The target is a DUF6922 domain-containing protein from Bacteroidota.

Target sequence: MELSAFIFWDTDYTKIDWQKKARYVLERVVMFGTANDWRTSLKYYGKEKILSELQQSKILDAKCVSFLSCIFNVPKEDFRCYTNNQSENIHWNF

Starting binder sequence: SRDARVFKKLIKAVAKILSDDFDELSDKEKKRLMREAIKNGKYLQKRFGLSYSALEVEEPSLSEKFIEEFMDSLFALLRDLSENFSPKELN

The two are predicted to dock like this:
């Protein structure tokens, strides 16, 4: 598994456990990775693993949620980050 | 709308280009997908004031260097554009 080391600036790239830390890895790839990082992730994890991990993520911004919804053809409502953001908007919209 | 329809076409092409199966396609099919992405990407770049240099070519190359830059431009473009469309616009 070879990804861009620079997107993992906060840890030791050589010690990343690609299976145990899959969600962290995928979050960094979708937010900051190259197209090749994305393609490598697709080969390693598969579409279903990527989708399930990122749907549960708490840190993706609206841009990344929209990208994932589009590329996997699933509703934005399936993403925790989208649902949480809508709840926060409802809370602030009197 | 036309912008949303073009964006849906761009998404479909980019999904295939960034897939792990892209390298297995024939040269003709690779170029067809890349041309489709270039056409739709150029339209949207103008609409949204974006400029990714690999998308401003008239004809794609199959060189390894061009393909890498092209895929990076598409990946970045799709992420930048996605926040400009609501779920209703894409359905």
């Amino acid at each position: 598994m070879e990804l861009s080391a620079f997107i993992f600036w906060d840890t030791d790239y050589t010690k990343i456990d690609w299976q145990k830390k899959a969600r962290y890895v995928l979050e960094r790839v979708v937010m900051f990775g190259t197209a090749n990082d994305w393609r490598t992730s697709l080969k390693y994890y598969g579409k279903e693993k990527i989708l399930s991990e990122l749907q549960q993520s708490k840190i993706l911004d609206a841009k990344c949620v929209s990208f994932l919804s589009c590329i996997f053809n699933v509703p934005k409502e399936d993403f925790r980050c989208y649902t949480n953001n809508q709840s926060e908007n409802i809370h602030w919209n009197f | 709308s036309r912008d949303a329809r073009v964006f849906k076409k761009l998404i479909k092409a980019v999904a295939k280009i960034l897939s792990d199966d892209f390298d297995e396609l024939s040269d003709k099919e690779k170029k067809r997908l890349m041309r489709e992405a270039i056409k739709n990407g150029k339209y949207l770049q103008k609409r949204f004031g974006l400029s990714y240099s690999a998308l401003e070519v008239e004809e794609p190359s199959l060189s390894e260097k061009f393909i890498e830059e092209f895929m990076d431009s598409l990946f970045a473009l799709l992420r930048d554009l996605s926040e400009n469309f609501s779920p209703k616009e894409l359905n």

Every structure described here, and every gain, loss or neutral result, is computed rather than measured.

## Step 1: D72Y

D72, in the binder's third helix, hydrogen-bonds to the backbone of target A35. With D72Y, the modelled complex seems more loosely bound. The tyrosine cannot be placed reliably, so loss of that bond is only a possible cause. The starting design remains the baseline, the best design so far, on which each step builds.

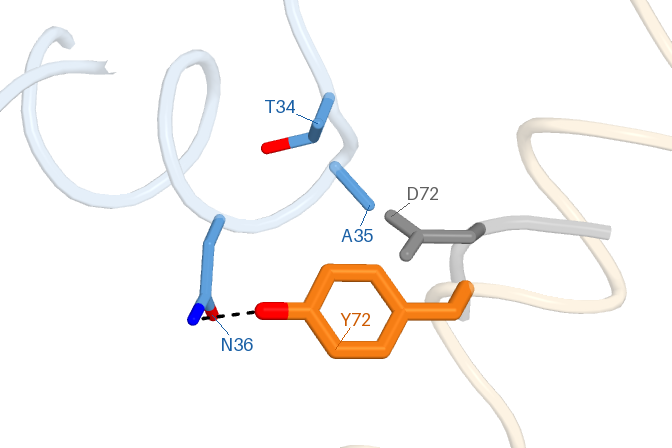
D72Y near target T34, A35 and N36, with the old side chain gray, the new one orange and the target's residues blue. Each close-up shows one of several predicted models, with close polar atoms joined by dashes; a bond that most other predictions lack is treated as absent in the text.

## Step 2: L18S

L18, in the binder's first helix, rests against target W38 and R39. The predicted effect of L18S, judged against the baseline, is neutral, and it is not kept. S18 makes a backbone hydrogen bond to R39 and binder D20 gains a salt bridge to target K43, which may offset the lost packing.

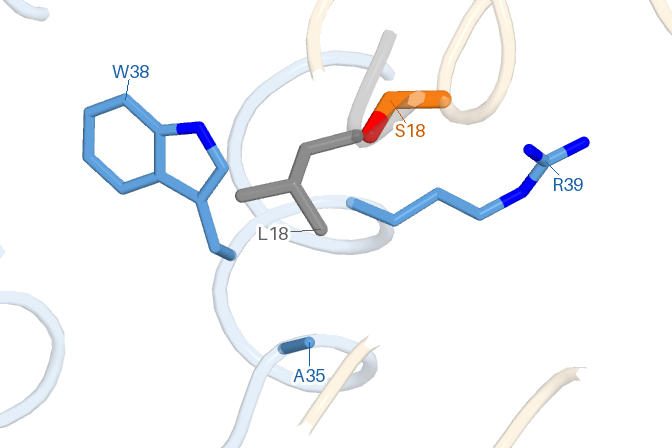
L18S beside target A35, W38 and R39.

## Step 3: D72F and R79Y

In the third helix, D72 bonds to the target backbone at A35, while R79 does so at V30 and M31 and lies against K63 and F67. Together, D72F and R79Y spare predicted affinity, and the baseline stands. The binder shifts, leaving F72 without a lasting partner and Y79 against target A62 and K63. This rearrangement may explain why a ring at position 72 is tolerated here.

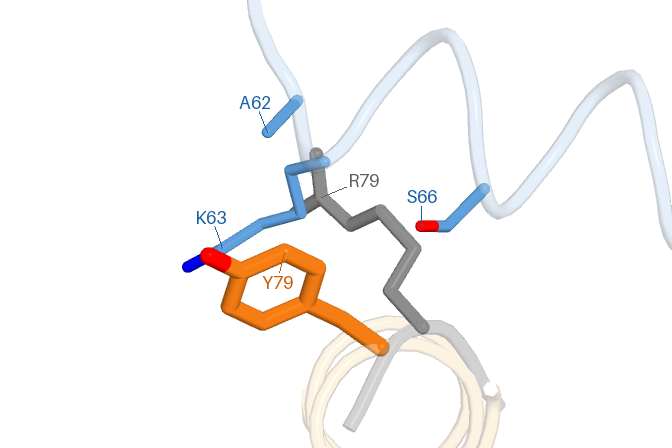
R79Y near target A62, K63 and S66, with the old binder superimposed on the new pose.

## Step 4: S19Q and D80Y

Binder loop residue S19 grazes target R39 and L42, and third-helix D80 forms a salt bridge with target K63. With S19Q and D80Y, the modelled complex seems about as tightly bound, and neither is retained. Q19 stays peripheral and Y80 finds no stable contact, suggesting that the salt bridge is dispensable.

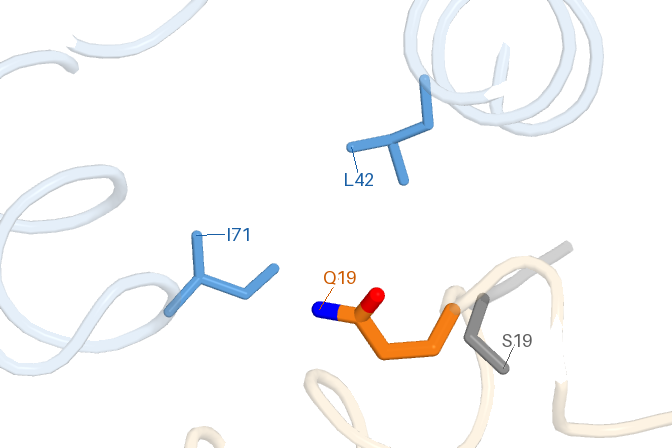
S19Q near target L42 and I71.

## Step 5: R79M

R79M removes the binder's arginine that bonds to the backbone of target V30 and M31 and leans on K63 and F67. The computed effect on binding is an improvement, and M79 enters the baseline. Methionine gives up the hydrogen bonds but fits against V30, K63 and F67. A flexible nonpolar chain probably suits this site because it avoids the cost of drawing a charge out of water.

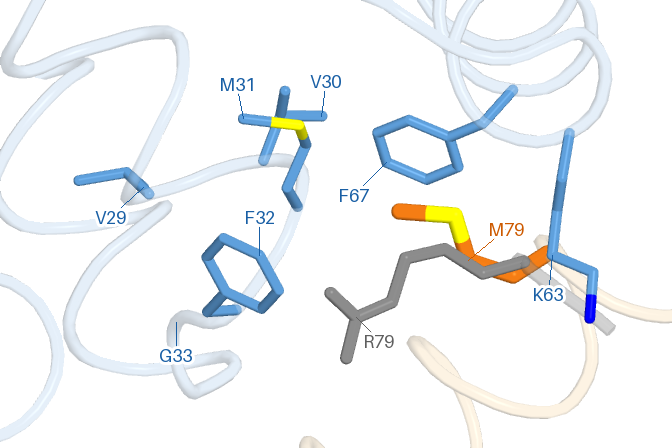
R79M among target V29 to G33, K63 and F67.

## Step 6: S82Q

S82, in the third helix, touches target S66 and hydrogen-bonds to the backbone of F67. The S82Q replacement severely compromises predicted affinity and is dropped. Glutamine turns to target K63 and bonds to its backbone, while binder M79 loses target V30 and binder D80 loses its salt bridge. The longer chain appears to disturb a close fit.

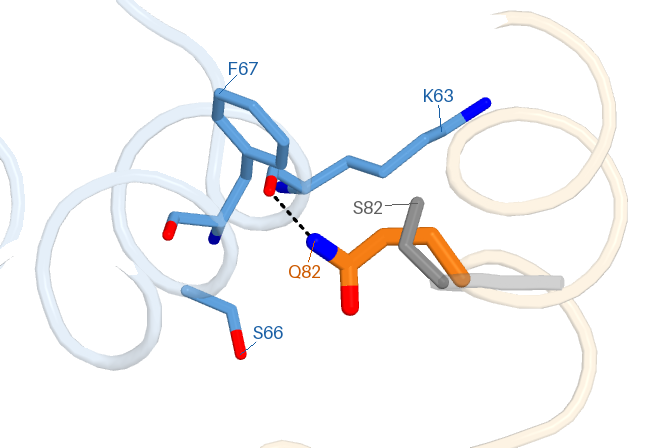
S82Q near target K63, S66 and F67, with the old binder superimposed on the new pose.

## Step 7: S19D and D23E

Both binder loop residues engage target R39, S19 by a backbone hydrogen bond and D23 by a salt bridge. With S19D and D23E, predicted binding is essentially unchanged, and the baseline stays. D19 has no persistent contact and E23 only brushes R39. Either these loop interactions add little, or new contacts elsewhere, such as binder L90 with target C70, compensate.

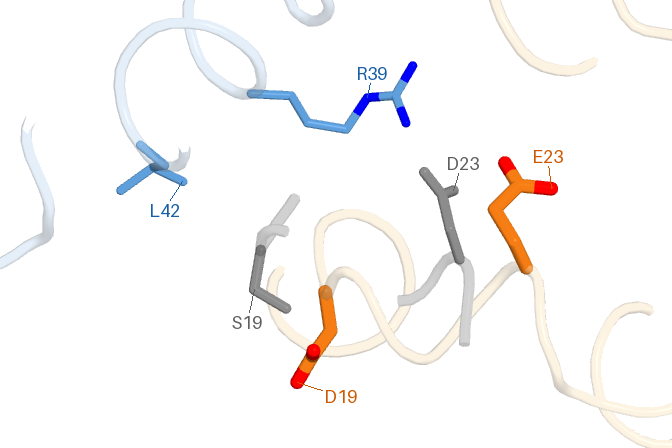
S19D and D23E near target R39 and L42.

## Step 8: L18E and E83R

Binder L18 lies against target W38 and R39, while third-helix E83 meets target A62 and K63 and bonds to the latter's backbone. The predicted effect of L18E with E83R is a reduction in binding, so both are set aside. E18 makes a backbone hydrogen bond to R39, and R83 hardly reaches the target. A charge near W38 or repulsion from K63 could be responsible, but the pair does not separate them.

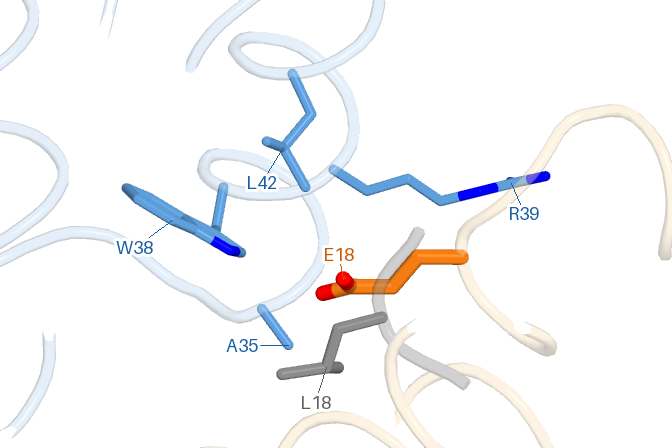
L18E beside target A35, W38, R39 and L42.

## Step 9: D72Y alongside M79

In the baseline carrying M79, binder D72 still bonds to the backbone of target A35. Here D72Y sharply lowers expected affinity and is discarded. Again no reliable placement emerges. Aspartate may help hold this binding arrangement, although the shifted complex of step 3 manages without it.

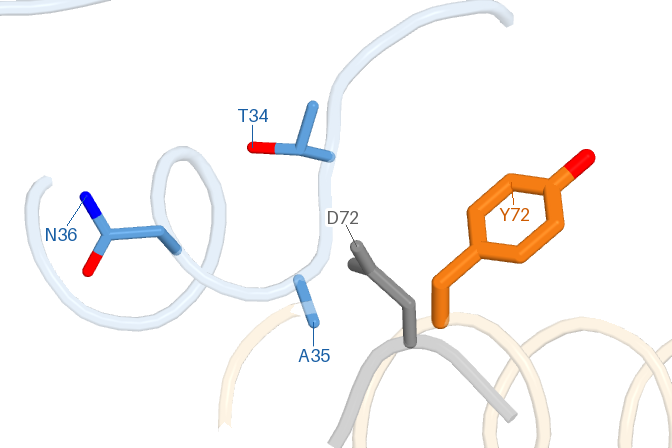
D72Y near target T34, A35 and N36.

## Step 10: E83W

Binder E83 contacts target A62 and K63, including the K63 backbone. With E83W, the modelled complex seems just as tightly bound, and glutamate stays. The indole lies against target A62 and F94, plausibly trading a hydrogen bond for nonpolar contact of similar worth.

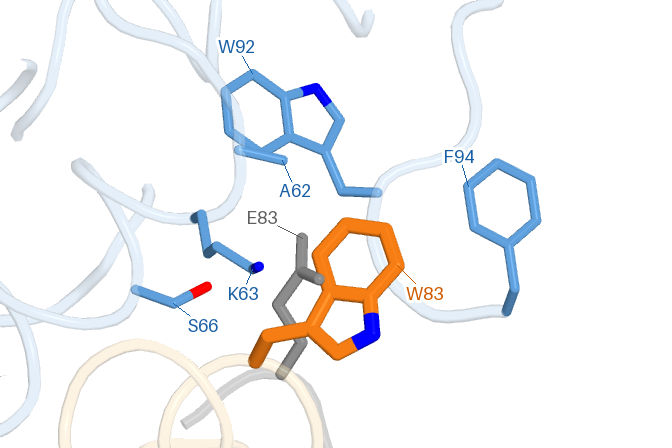
E83W among target A62, K63, S66, W92 and F94.

## Step 11: A15R

A15, in the first helix, only just reaches target I71. The predicted effect of A15R is a large improvement, and it joins the baseline. Arginine hydrogen-bonds to the backbone of target C70 and I71. These residues lie at the end of a helix, where free carbonyl oxygens are likely to welcome a long, positively charged donor.

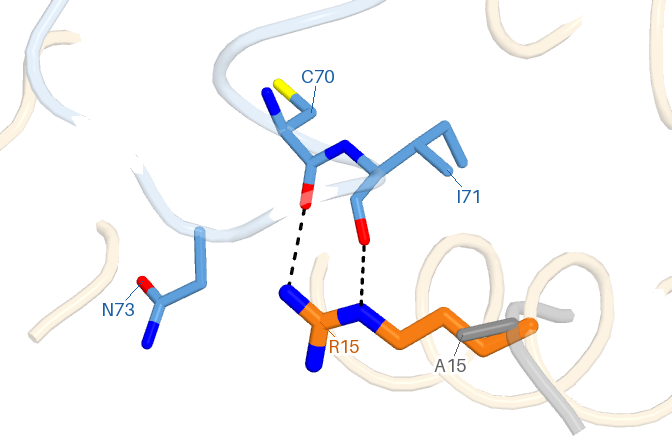
A15R near target C70, I71 and N73.

## Step 12: F22W and L78F

Binder loop residue F22 skims target R39, and third-helix L78 sits against target F67. Together, F22W and L78F compromise predicted affinity and are not kept. W22 remains marginal. F78 spreads over target F67, C70 and I71, but binder F7 and I11 lose C70. The ring may crowd out the first helix, though neither replacement is tested alone.

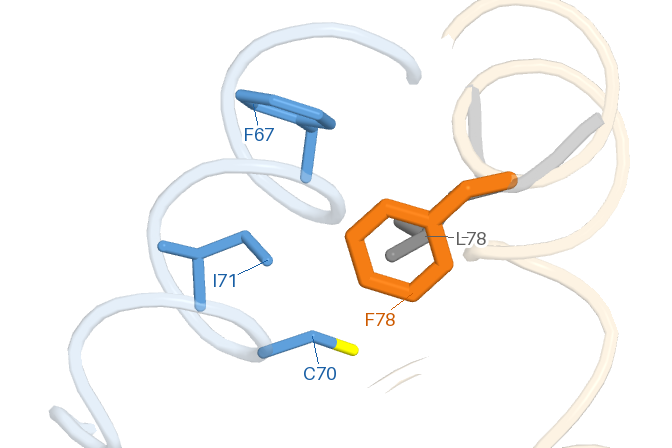
L78F beside target F67, C70 and I71.

## Step 13: R15L

Binder R15 bonds to the backbone of target C70 and I71. With R15L, the computed complex seems more loosely bound, so arginine remains. Leucine, like the earlier alanine, makes only glancing contact with I71. This supports the inference that the position rewards reach and hydrogen bonding over nonpolar bulk.

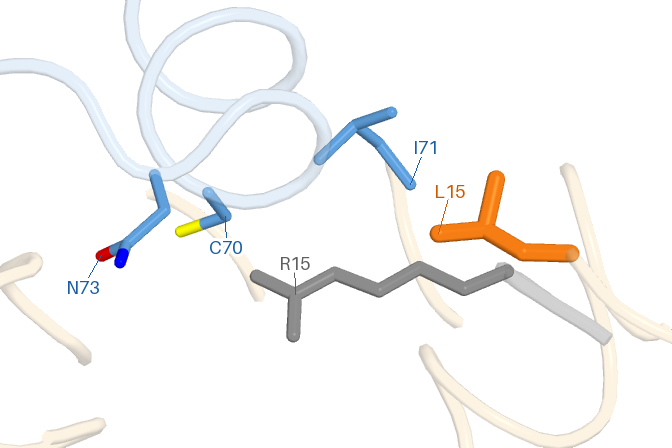
R15L near target C70, I71 and N73.

## Step 14: L78K

Binder L78 rests on the ring of target F67. The effect of L78K on predicted binding is a large reduction, and leucine is retained. No dependable structure is available to explain it, but burying a charge against a nonpolar surface is a likely cost.

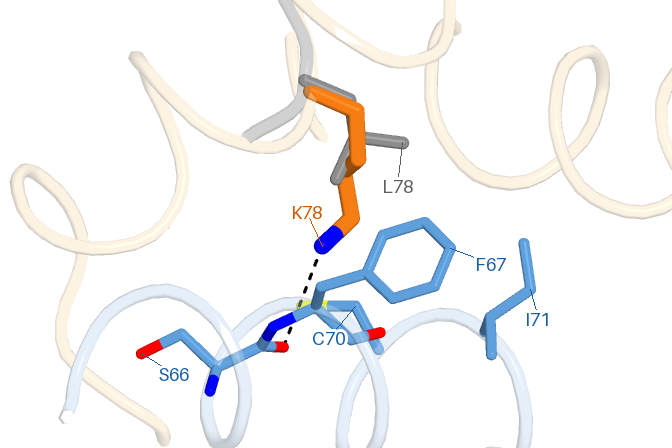
L78K near target S66, F67, C70 and I71.

## Step 15: V14A and M71Q

First-helix V14 touches target I71, while the binder's own M71, in the third helix, lies at the fringe of target A35, N36 and R39. Together, V14A and M71Q boost predicted affinity, and both pass into the baseline. Q71 settles against R39. A14 largely withdraws from target I71 as binder I11 and R15 close onto it. Alanine may make room for its neighbours and glutamine may suit the polar edge, but neither can be credited separately.

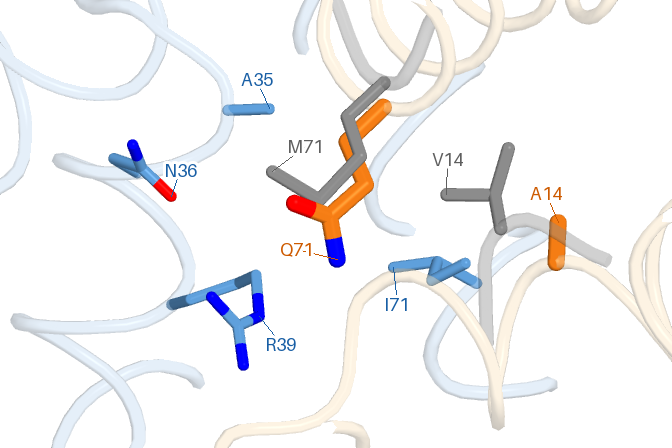
V14A and M71Q with target A35, N36, R39 and I71.

## Step 16: S82L

Binder S82 now nestles against target S66 and C70. With S82L, the modelled complex seems less tightly bound, and the baseline holds. Leucine contacts target S66 and F67, while binder F7 loses target C70, and target I71 loses its contact with I11 and its hydrogen bond from R15. Added bulk may displace the first helix.

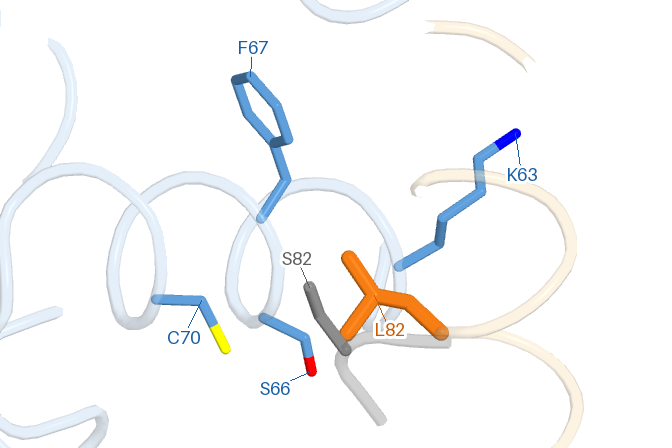
S82L among target K63, S66, F67 and C70.

## Step 17: I11L and M79L

First-helix I11 covers target C70 and I71, and binder M79 meets target V30, K63 and F67. The computed effect of I11L with M79L is neutral, and neither is adopted. L11 keeps the same partners, while L79 exchanges V30 for target C64. Both sites seem to accept another aliphatic chain of similar size.

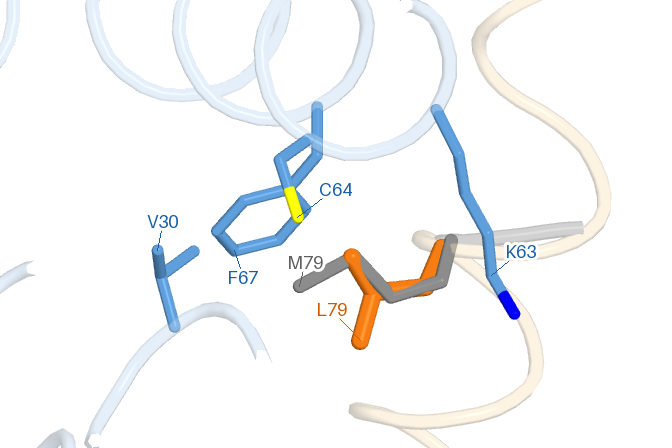
M79L among target V30, K63, C64 and F67.

## Step 18: S82F

S82F puts an aromatic ring where the binder's serine meets target S66 and C70. The replacement compromises predicted affinity and is not kept. F82 touches target K63 and F67 as well as the serine's partners, yet the same first-helix contacts disappear as with leucine. Wider local contact apparently comes at the expense of the surrounding fit.

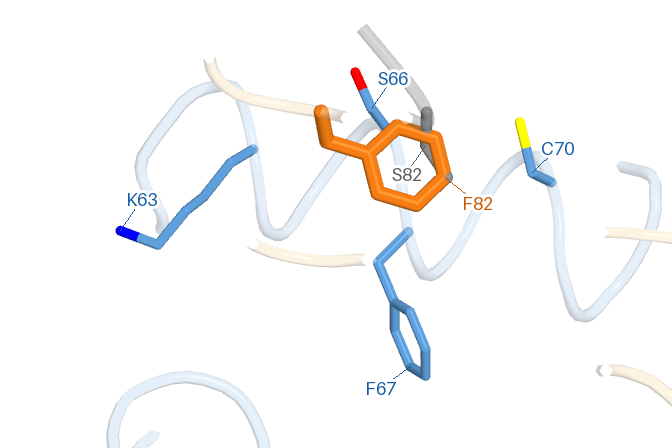
S82F among target K63, S66, F67 and C70.

## What the target favors

The best design of the series carries V14A, A15R, M71Q and R79M, and is predicted to bind far better than the start.

Final binder sequence: SRDARVFKKLIKAARKILSDDFDELSDKEKKRLMREAIKNGKYLQKRFGLSYSALEVEEPSLSEKFIEEFQDSLFALLMDLSENFSPKELN

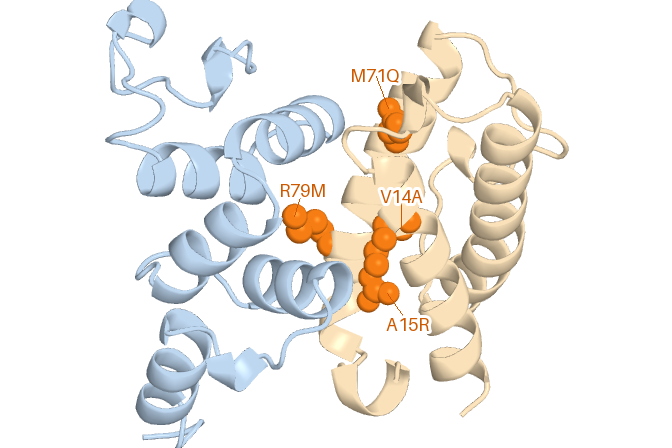
The whole final complex, with the target pale blue, the binder pale orange and the side chains that differ from the start as orange spheres.

The predictions favor a nonpolar core in which binder F75, L78 and M79 gather around target F67, while binder F7 and I11 cover target C70. F75 is never varied, so its role is inferred from contacts alone. Position 79 does better with methionine than arginine, and leucine appears acceptable there and at position 11.

Around this core, the models favor hydrogen bonds to the target backbone: arginine at binder position 15 for C70 and I71, and aspartate at 72 for A35. Alanine at 14 and glutamine at 71 are favored as a pair. Position 82 is best kept small, since glutamine, leucine and phenylalanine all fall below serine. Binder positions 19, 23 and 80 seem more forgiving.

The predictions argue against lysine at 78, tyrosine at 72 and leucine at 15, and against the combinations L18E with E83R and F22W with L78F. More broadly, they disfavor bulk that gains contacts for the third helix while loosening the first helix's hold on target C70 and I71.